# A nanobody along the strand and helix of Prp

This binder covered a patch where a β-strand runs beside a helix, offering backbone hydrogen bonds, a few hydrophobic side chains and a border of charges. The patch belongs to the ribosomal processing cysteine protease Prp from Erysipelotrichaceae, and the binder was a 125-residue nanobody. All structures and outcomes here were computed, and none was confirmed by experiment.

Target sequence: MIHIAVNESNHRIVDLEIKGHAGSDVYGHDLVCAVVSGIGTGLCNALDELCGVKDIVVEEGHISIHIQHPSERTELILRTGLIQLQTAMEANRKFIIIKISEV

Starting nanobody: QVQLVESGGGSVQAGGSLRLSCAASGSTSSLKRVGWFRQAPGKEREGVAALDLKTGTEYYANSVKGRFTVSLDNAKNTVYLQMNSLKPEDTALYYCAAALVLRRSLGSEESYDYWGQGTQVTVSA

The two are predicted to dock like this:
Amino acid sequence: MIHIAVNESNHRIVDLEIKGHAGSDVYGHDLVCAVVSGIGTGLCNALDELCGVKDIVVEEGHISIHIQHPSERTELILRTGLIQLQTAMEANRKFIIIKISEV
Amino acid sequence: QVQLVESGGGSVQAGGSLRLSCAASGSTSSLKRVGWFRQAPGKEREGVAALDLKTGTEYYANSVKGRFTVSLDNAKNTVYLQMNSLKPEDTALYYCAAALVLRRSLGSEESYDYWGQGTQVTVSA
């Protein structure tokens, strides 16, 4: 199960975390992990290259992004990534959970 | 036309649990989101949790994060709010609401098109 947790403050994303592998042993579900990992790592790279965001952890089974200073640019990039993750969840509801909390 | 009926409210001691139900009837296939709101005496109605019916994305207010869980029983057209580790501050009239348009957040009450009558939750110390 892949768990995605998002924290928002003042209508902007300030935290995004992706945890877990699909520890699924079912073939075809490794593609779900690949999609989520591709979106997640691409998001991290975009934030770094375009916005200079450095509070990023990328490890096996764990991606964590913290936004110290939310901006229109970070929000656009993060919201785009979240929409892509939600798109992946729509097709793979058994393997992806997304929770969004206001802080 | 959509009708929403809440049930499952009641009184419980702090630390207890309750499960609220929101049964939807009518033209429900067009609904995009179901939200839970609450209003304590003398306070404004506030969003508590919501569920995106297409993607399954769950939305929570910070005050209930980790304690409340939304879920859907598609066969019964019913959305649940599981409330655990209840506190006296959770005492309120709880409303179910539904929206025809997908929103990007928990949303304000203006974002919802249909509303239930509410069910009372009372948490004693």
């Amino acid at each position: 199960m892949i768990h995605i947790a998002v924290n928002e403050s003042n209508h902007r994303i300030v935290d995004l975390e992706i945890k877990g592998h699909a520890g699924s042993d079912v073939y075809g579900h490794d593609l779900v992990c690949a999609v989520v990992s591709g979106i997640g790592t691409g998001l991290c790279n975009a934030l770094d290259e375009l916005c200079g965001v450095k509070d990023i952890v990328v490890e096996e089974g764990h991606i964590s992004i913290h936004i110290q200073h939310p901006s229109e640019r970070t929000e656009l990039i993060l919201r785009t990534g979240l929409i892509q993750l939600q798109t992946a969840m729509e097709a793979n509801r058994k393997f992806i959970i997304i929770k969004i909390s206001e802080v | 036309q959509v009708q929403l009926v809440e049930s499952g409210g009641g009184s419980v001691q702090a630390g207890g649990s309750l499960r609220l139900s929101c049964a939807a009837s009518g033209s429900t296939s067009s609904l995009k989101r179901v939200g839970w709101f609450r209003q304590a005496p003398g306070k404004e109605r506030e969003g508590v949790a919501a569920l995106d019916l297409k993607t399954g994305t769950e939305y929570y207010a910070n005050s209930v994060k980790g304690r409340f869980t939304v879920s859907l029983d598609n066969a019964k057209n019913t959305v649940y709010l599981q409330m655990n580790s209840l506190k006296p501050e959770d005492t309120a009239l709880y409303y179910c609401a539904a929206a025809l348009v997908l929103r990007r957040s928990l949303g304000s009450e203006e974002s919802y098109d249909y509303w239930g009558q509410g069910t009372q939750v009372t948490v004693s110390a």

Numbering is sequential along each chain, with no antibody scheme. Each mutant was made from, and compared with, the best nanobody so far, called the parent.

At the start, the binder's Glu58, Tyr60 and Asn62 paired backbone to backbone with target Ile98, Ile100 and Glu102. Just before that stretch, the binder's CDR2 loop met the target helix.

## CDR2 against the helix and strand

The first mutant was Arg33Gln/Thr55Gly. Arg33, in CDR1, had no lasting contact with Prp, while Thr55 rested against target Gln86. Incorporating the pair was predicted to boost affinity, and this became the parent. Gln33 also made no lasting contact, Gly55 only grazed target Met89, Glu90 and Arg93, and the binder's Lys54 and Thr57 lost their packing against target Glu90 and Ile98, respectively. The contacts did not explain the gain, and neither mutation could be credited alone.

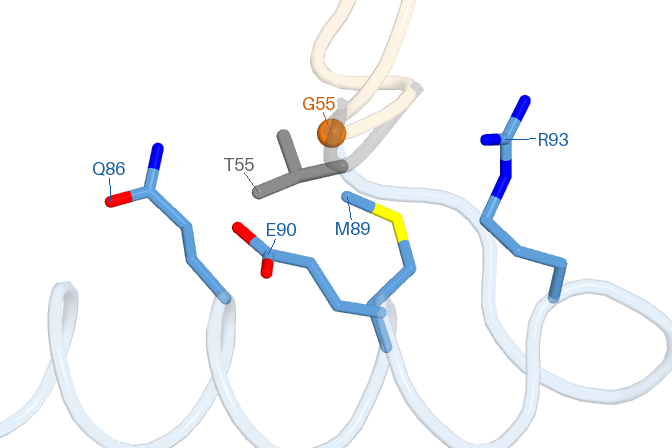
Thr55Gly near target Gln86, Met89, Glu90 and Arg93, with the old side chain gray, the new residue orange and the target blue. Each close-up shows one of several predicted models, with close polar atoms joined by dashes; the description keeps to bonds found in a majority of the models.

Lys54Gln/Glu58Trp changed a lysine with a backbone hydrogen bond to target Arg93 and a strand-pairing glutamate that lay against target Lys99. With these mutations, the modelled binder held the target far less firmly. No reliable binding arrangement emerged. Losing a negative charge beside Lys99 may have mattered, though neither change was tested separately.

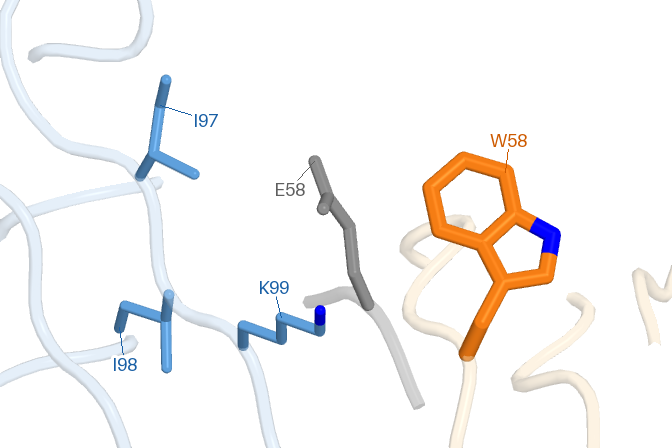
Glu58Trp beside target Ile97, Ile98 and Lys99.

Gly55Thr/Gly56Ser replaced two glycines that both brushed target Met89 and Arg93. This variant was predicted to bind far worse, with no dependable placement. Since the starting design had accommodated Thr55, suspicion fell on Ser56: glycine permits backbone turns that other residues resist.

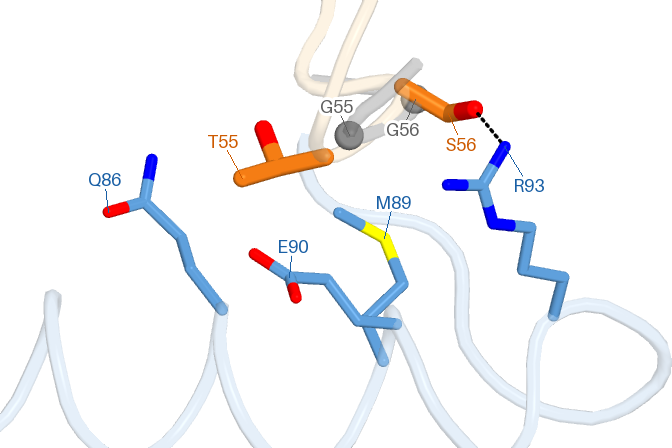
Gly55Thr/Gly56Ser near target Gln86, Met89, Glu90 and Arg93.

Gly55Val/Thr57Leu altered the lightly touching Gly55 along with Thr57, which hydrogen-bonded to target Gln86 and leaned on Ile100. The computed result left the binder binding far less tightly, its position unresolved. Leucine lacks threonine's hydroxyl, so the Gln86 bond was a likely casualty, although valine may also have contributed.

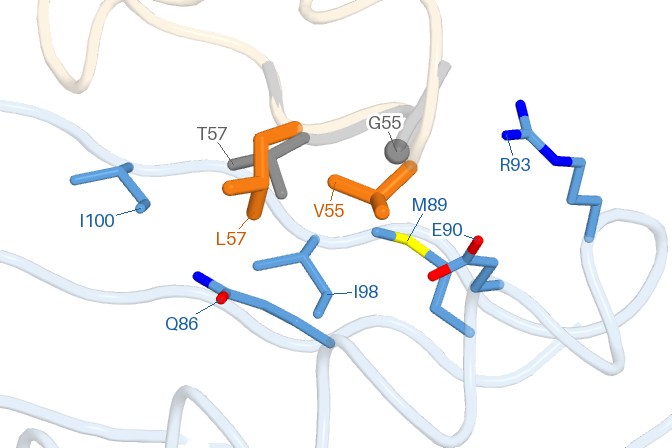
Gly55Val/Thr57Leu with target residues including Gln86, Met89, Ile98 and Ile100.

Gly55Asp put a short acidic side chain where glycine had skimmed the helix. It had essentially no effect on predicted binding, and the parent stayed. Asp55 nestled against target Gln86, Met89 and Glu90 and made a backbone hydrogen bond to Arg93. The binder's Lys54 and Asn62 also gained packing against target Glu90 and Glu102, respectively. Perhaps the cost of placing an acid near Glu90 offset the added contact.

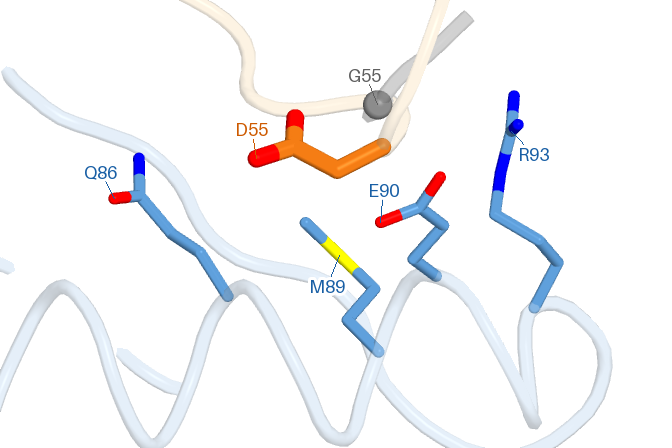
Gly55Asp beside target Gln86, Met89, Glu90 and Arg93.

## CDR3 and the rim of the interface

Leu53Tyr/Leu106Lys changed a CDR2 leucine that just reached target Arg93 and a CDR3 leucine that lay against target Glu102. Under these mutations, predicted affinity fell steeply, and the complex became uncertain. Lysine might seem a natural partner for glutamate, but lost leucine packing or tyrosine's bulk may have outweighed any attraction.

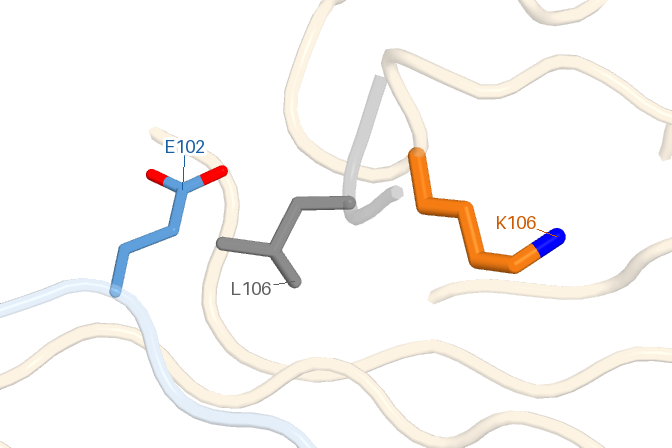
Leu106Lys near target Glu102, with the mutant laid onto the parent's pose.

Asp113Lys reversed a CDR3 charge that had no persistent contact with Prp. Incorporating it was expected to reduce affinity greatly. The binder had no convincing placement, and direct contacts offered no reason. The aspartate may have helped organize the loop.

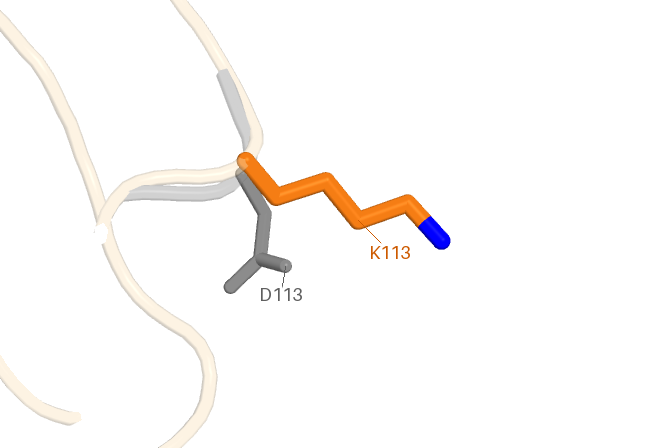
Asp113Lys overlaid on the parent's pose, with no target residue close enough to draw.

Arg103Thr shortened another CDR3 residue without a regular partner on the target. With threonine there, the binder held Prp far less firmly in the prediction and lacked a trustworthy pose. Again the contacts gave no explanation.

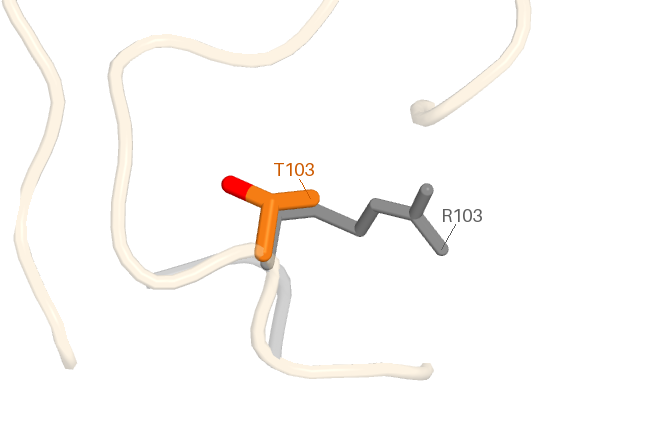
Arg103Thr overlaid on the parent's pose, with no target residue in drawing range.

## Around target Ile100

Tyr59Glu replaced a CDR2 aromatic residue that packed against target Ile100. The modelled variant bound far worse and could not be placed reliably. A charged carboxylate was probably a poor substitute for a broad ring covering a hydrophobic side chain.

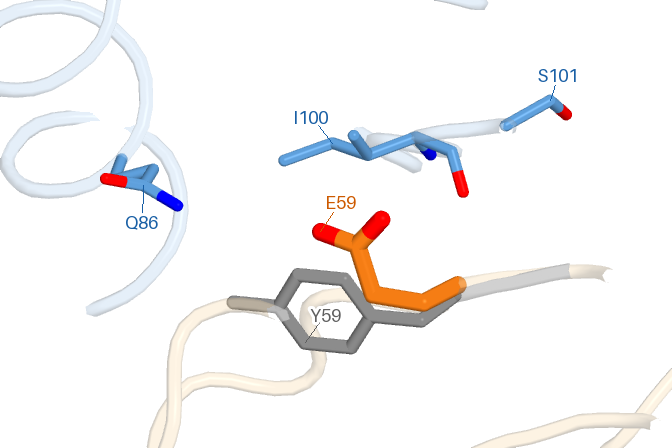
Tyr59Glu on the parent's pose, near target Gln86, Ile100 and Ser101.

Thr57Met/Tyr59Ser changed both residues resting on target Ile100, including the one bonded to Gln86. The pair was predicted to leave the binder binding much less tightly, with no clear docking. Serine would cover little of Ile100, and methionine cannot reproduce threonine's hydroxyl bond, so either could have been responsible.

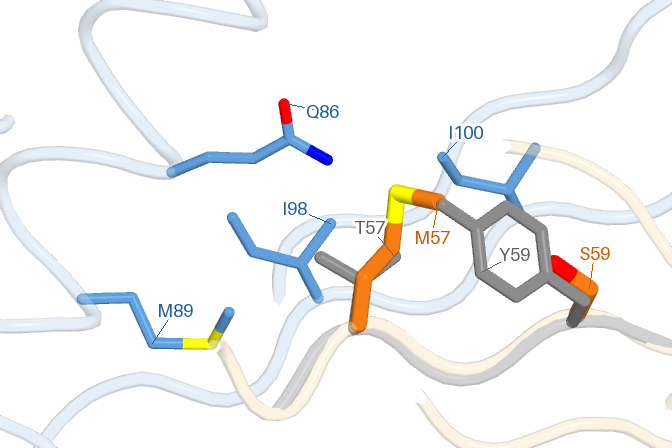
Thr57Met/Tyr59Ser on the parent's pose, near target Gln86, Met89, Ile98 and Ile100.

## Across CDR3 and the CDR2 turn

Arg103Gln revisited the binder arginine that had no steady hold on Prp. It sharply weakened predicted binding and left the pose in doubt. Two neutral polar replacements had now fared alike, suggesting that arginine's charge or reach served a purpose within the nanobody.

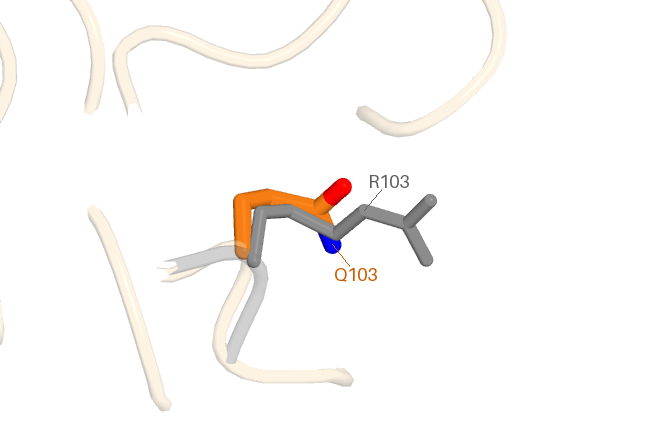
Arg103Gln on the parent's pose, with no target residue near enough to show.

Leu53Asn/Gly56Thr changed two residues in light contact with target Arg93, the glycine also grazing Met89 and Ile98. Under this pair, computed affinity dropped a long way, and no credible interface remained. A branched side chain at position 56 may have strained the turn, though Asn53 could share the blame.

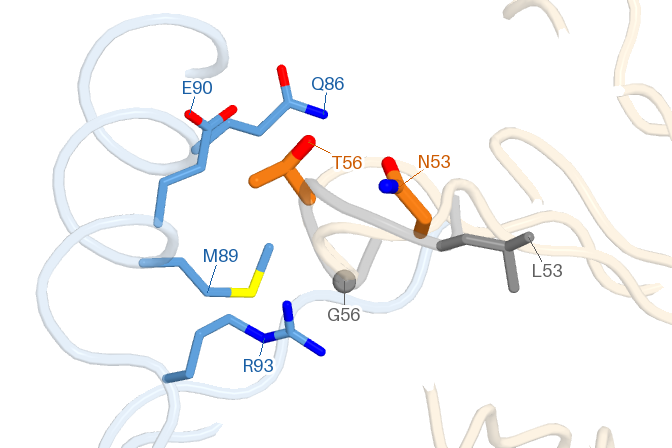
Leu53Asn/Gly56Thr on the parent's pose, near target Gln86, Met89, Glu90 and Arg93.

Glu58Asp/Arg104Asn shortened the glutamate beside target Lys99 and a CDR3 arginine that brushed target Gln86. Incorporating both cut predicted affinity severely, leaving the arrangement uncertain. Aspartate keeps the charge but generally suits β-strands less well, and asparagine has less reach than arginine. Either might have hurt.

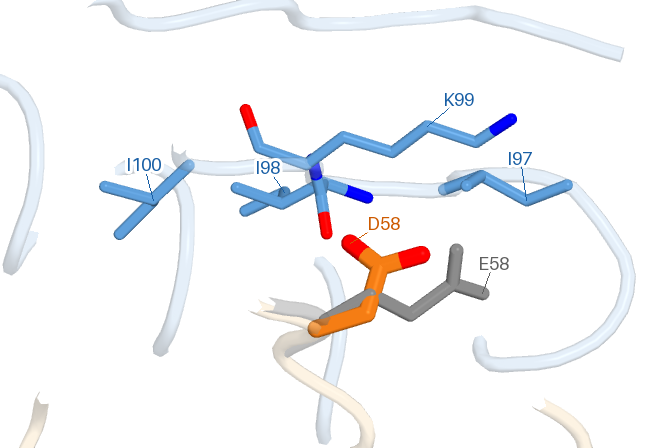
Glu58Asp on the parent's pose, beside target Ile97, Ile98, Lys99 and Ile100.

Leu53Gln/Gly56Met returned to the leucine and glycine that skimmed target Arg93. With these substitutions, the binder was expected to hold Prp far less firmly, and its placement was unreliable. Every mutant that replaced Leu53 or Gly56 had fared badly, although neither position was changed alone.

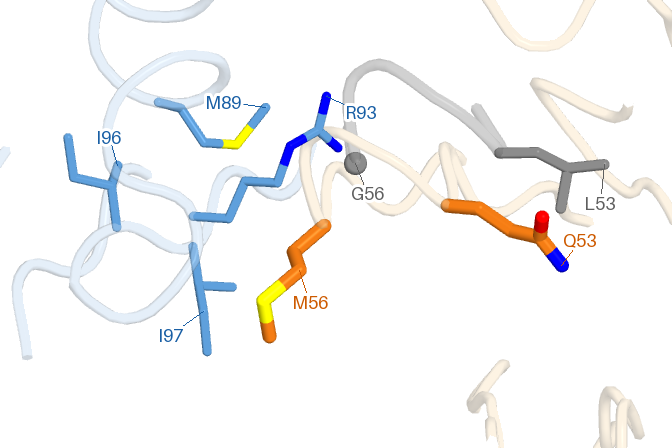
Leu53Gln/Gly56Met near target Met89, Arg93, Ile96 and Ile97.

Gly55Leu put a large hydrophobic group where glycine lightly met target Met89, Glu90 and Arg93. This variant bound far worse in the prediction, with no well-defined pose. Since the position had accommodated glycine, threonine and aspartate, leucine was plausibly too bulky or too greasy for these partly charged surroundings.

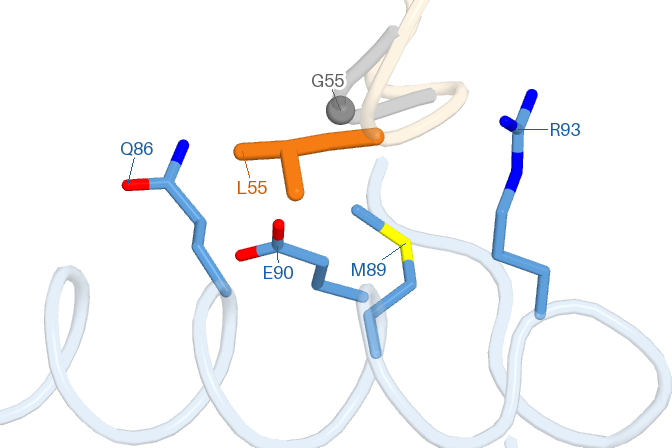
Gly55Leu beside target Gln86, Met89, Glu90 and Arg93.

Gly55Asp/Leu102Pro changed the same helix-grazing glycine and a CDR3 leucine with no lasting target contact. The pair was predicted to leave the binder binding more tightly, and it became the parent. Asp55 sat against target Met89 and Glu90, with a backbone hydrogen bond to Arg93. The binder's Lys54 gained packing and a salt bridge with target Glu90, and its Asn62 packed against target Glu102.

Because Gly55Asp alone had been neutral, Pro102 appeared to make the difference, by itself or together with Asp55. It made no steady contact with Prp, so it may have acted by restricting the shape of CDR3.

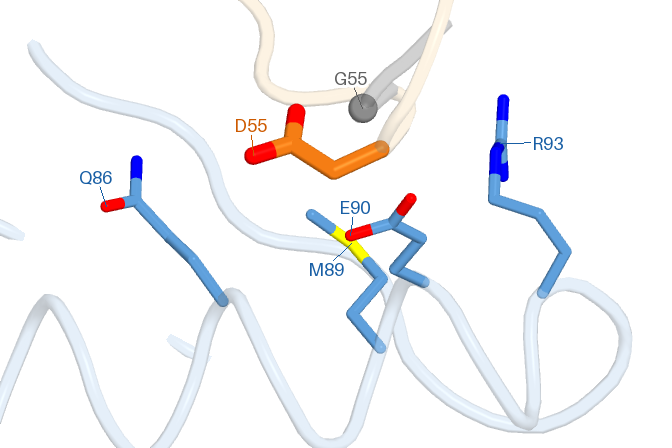
Gly55Asp in the double mutant, beside target Gln86, Met89, Glu90 and Arg93.

Ser111Asn, made on this new parent, changed a CDR3 serine with no persistent target contact. It improved predicted binding and was kept. Asn111 had no persistent contact either, so any benefit was presumably indirect.

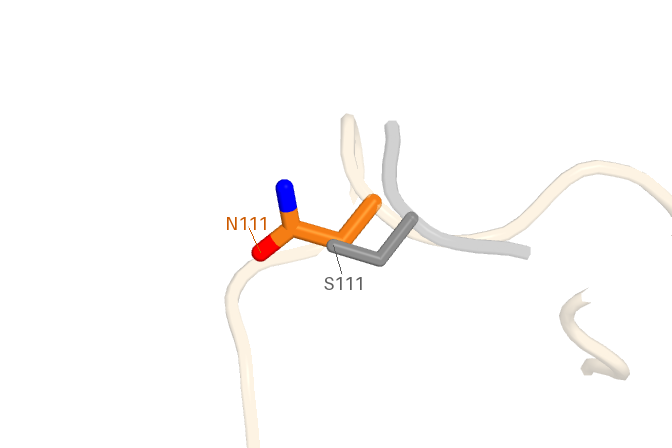
Ser111Asn, with no target residue close enough to draw.

## The whole interface

The best design carried Arg33Gln/Thr55Asp/Leu102Pro/Ser111Asn relative to the start. It was predicted to bind far better than the starting nanobody, with a confidently modelled interface.

Final nanobody: QVQLVESGGGSVQAGGSLRLSCAASGSTSSLKQVGWFRQAPGKEREGVAALDLKDGTEYYANSVKGRFTVSLDNAKNTVYLQMNSLKPEDTALYYCAAALVPRRSLGSEENYDYWGQGTQVTVSA

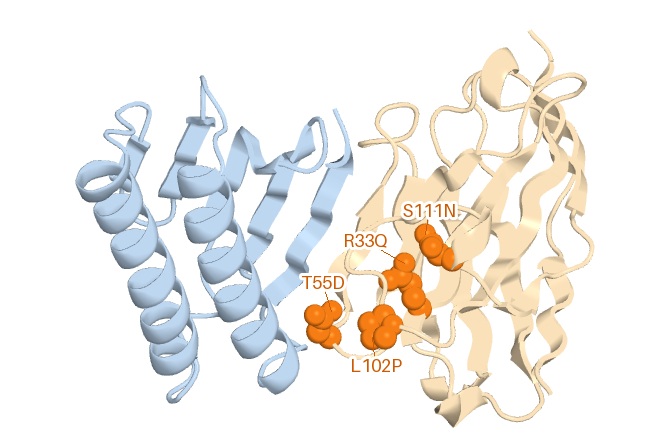
The final complex, with the target pale blue, the binder pale orange and side chains that differ from the start as orange spheres.

The predictions favored a binder that paired with the target strand through the backbones of Glu58, Tyr60 and Asn62. Side chains reinforced that pairing: the long acid at binder position 58 and the ring at 60 lay against target Lys99, while the binder's Lys65 hydrogen-bonded to target Asn7. Target Ile100 appeared to want an aromatic residue at binder position 59 and a small hydroxyl-bearing one at 57, which joined the binder's Arg104 in bonding to target Gln86.

At the helix, the favored binder had Lys54 for a salt bridge to target Glu90, glycine or a short polar residue at 55, and Leu53 and Gly56 left intact. The predictions argued against a bulky hydrophobe at binder position 55, an acid at 59, neutralizing Arg103 or reversing the charge of Asp113. They also favored Pro102 and Asn111 in CDR3, where residues mattered even without steadily touching Prp.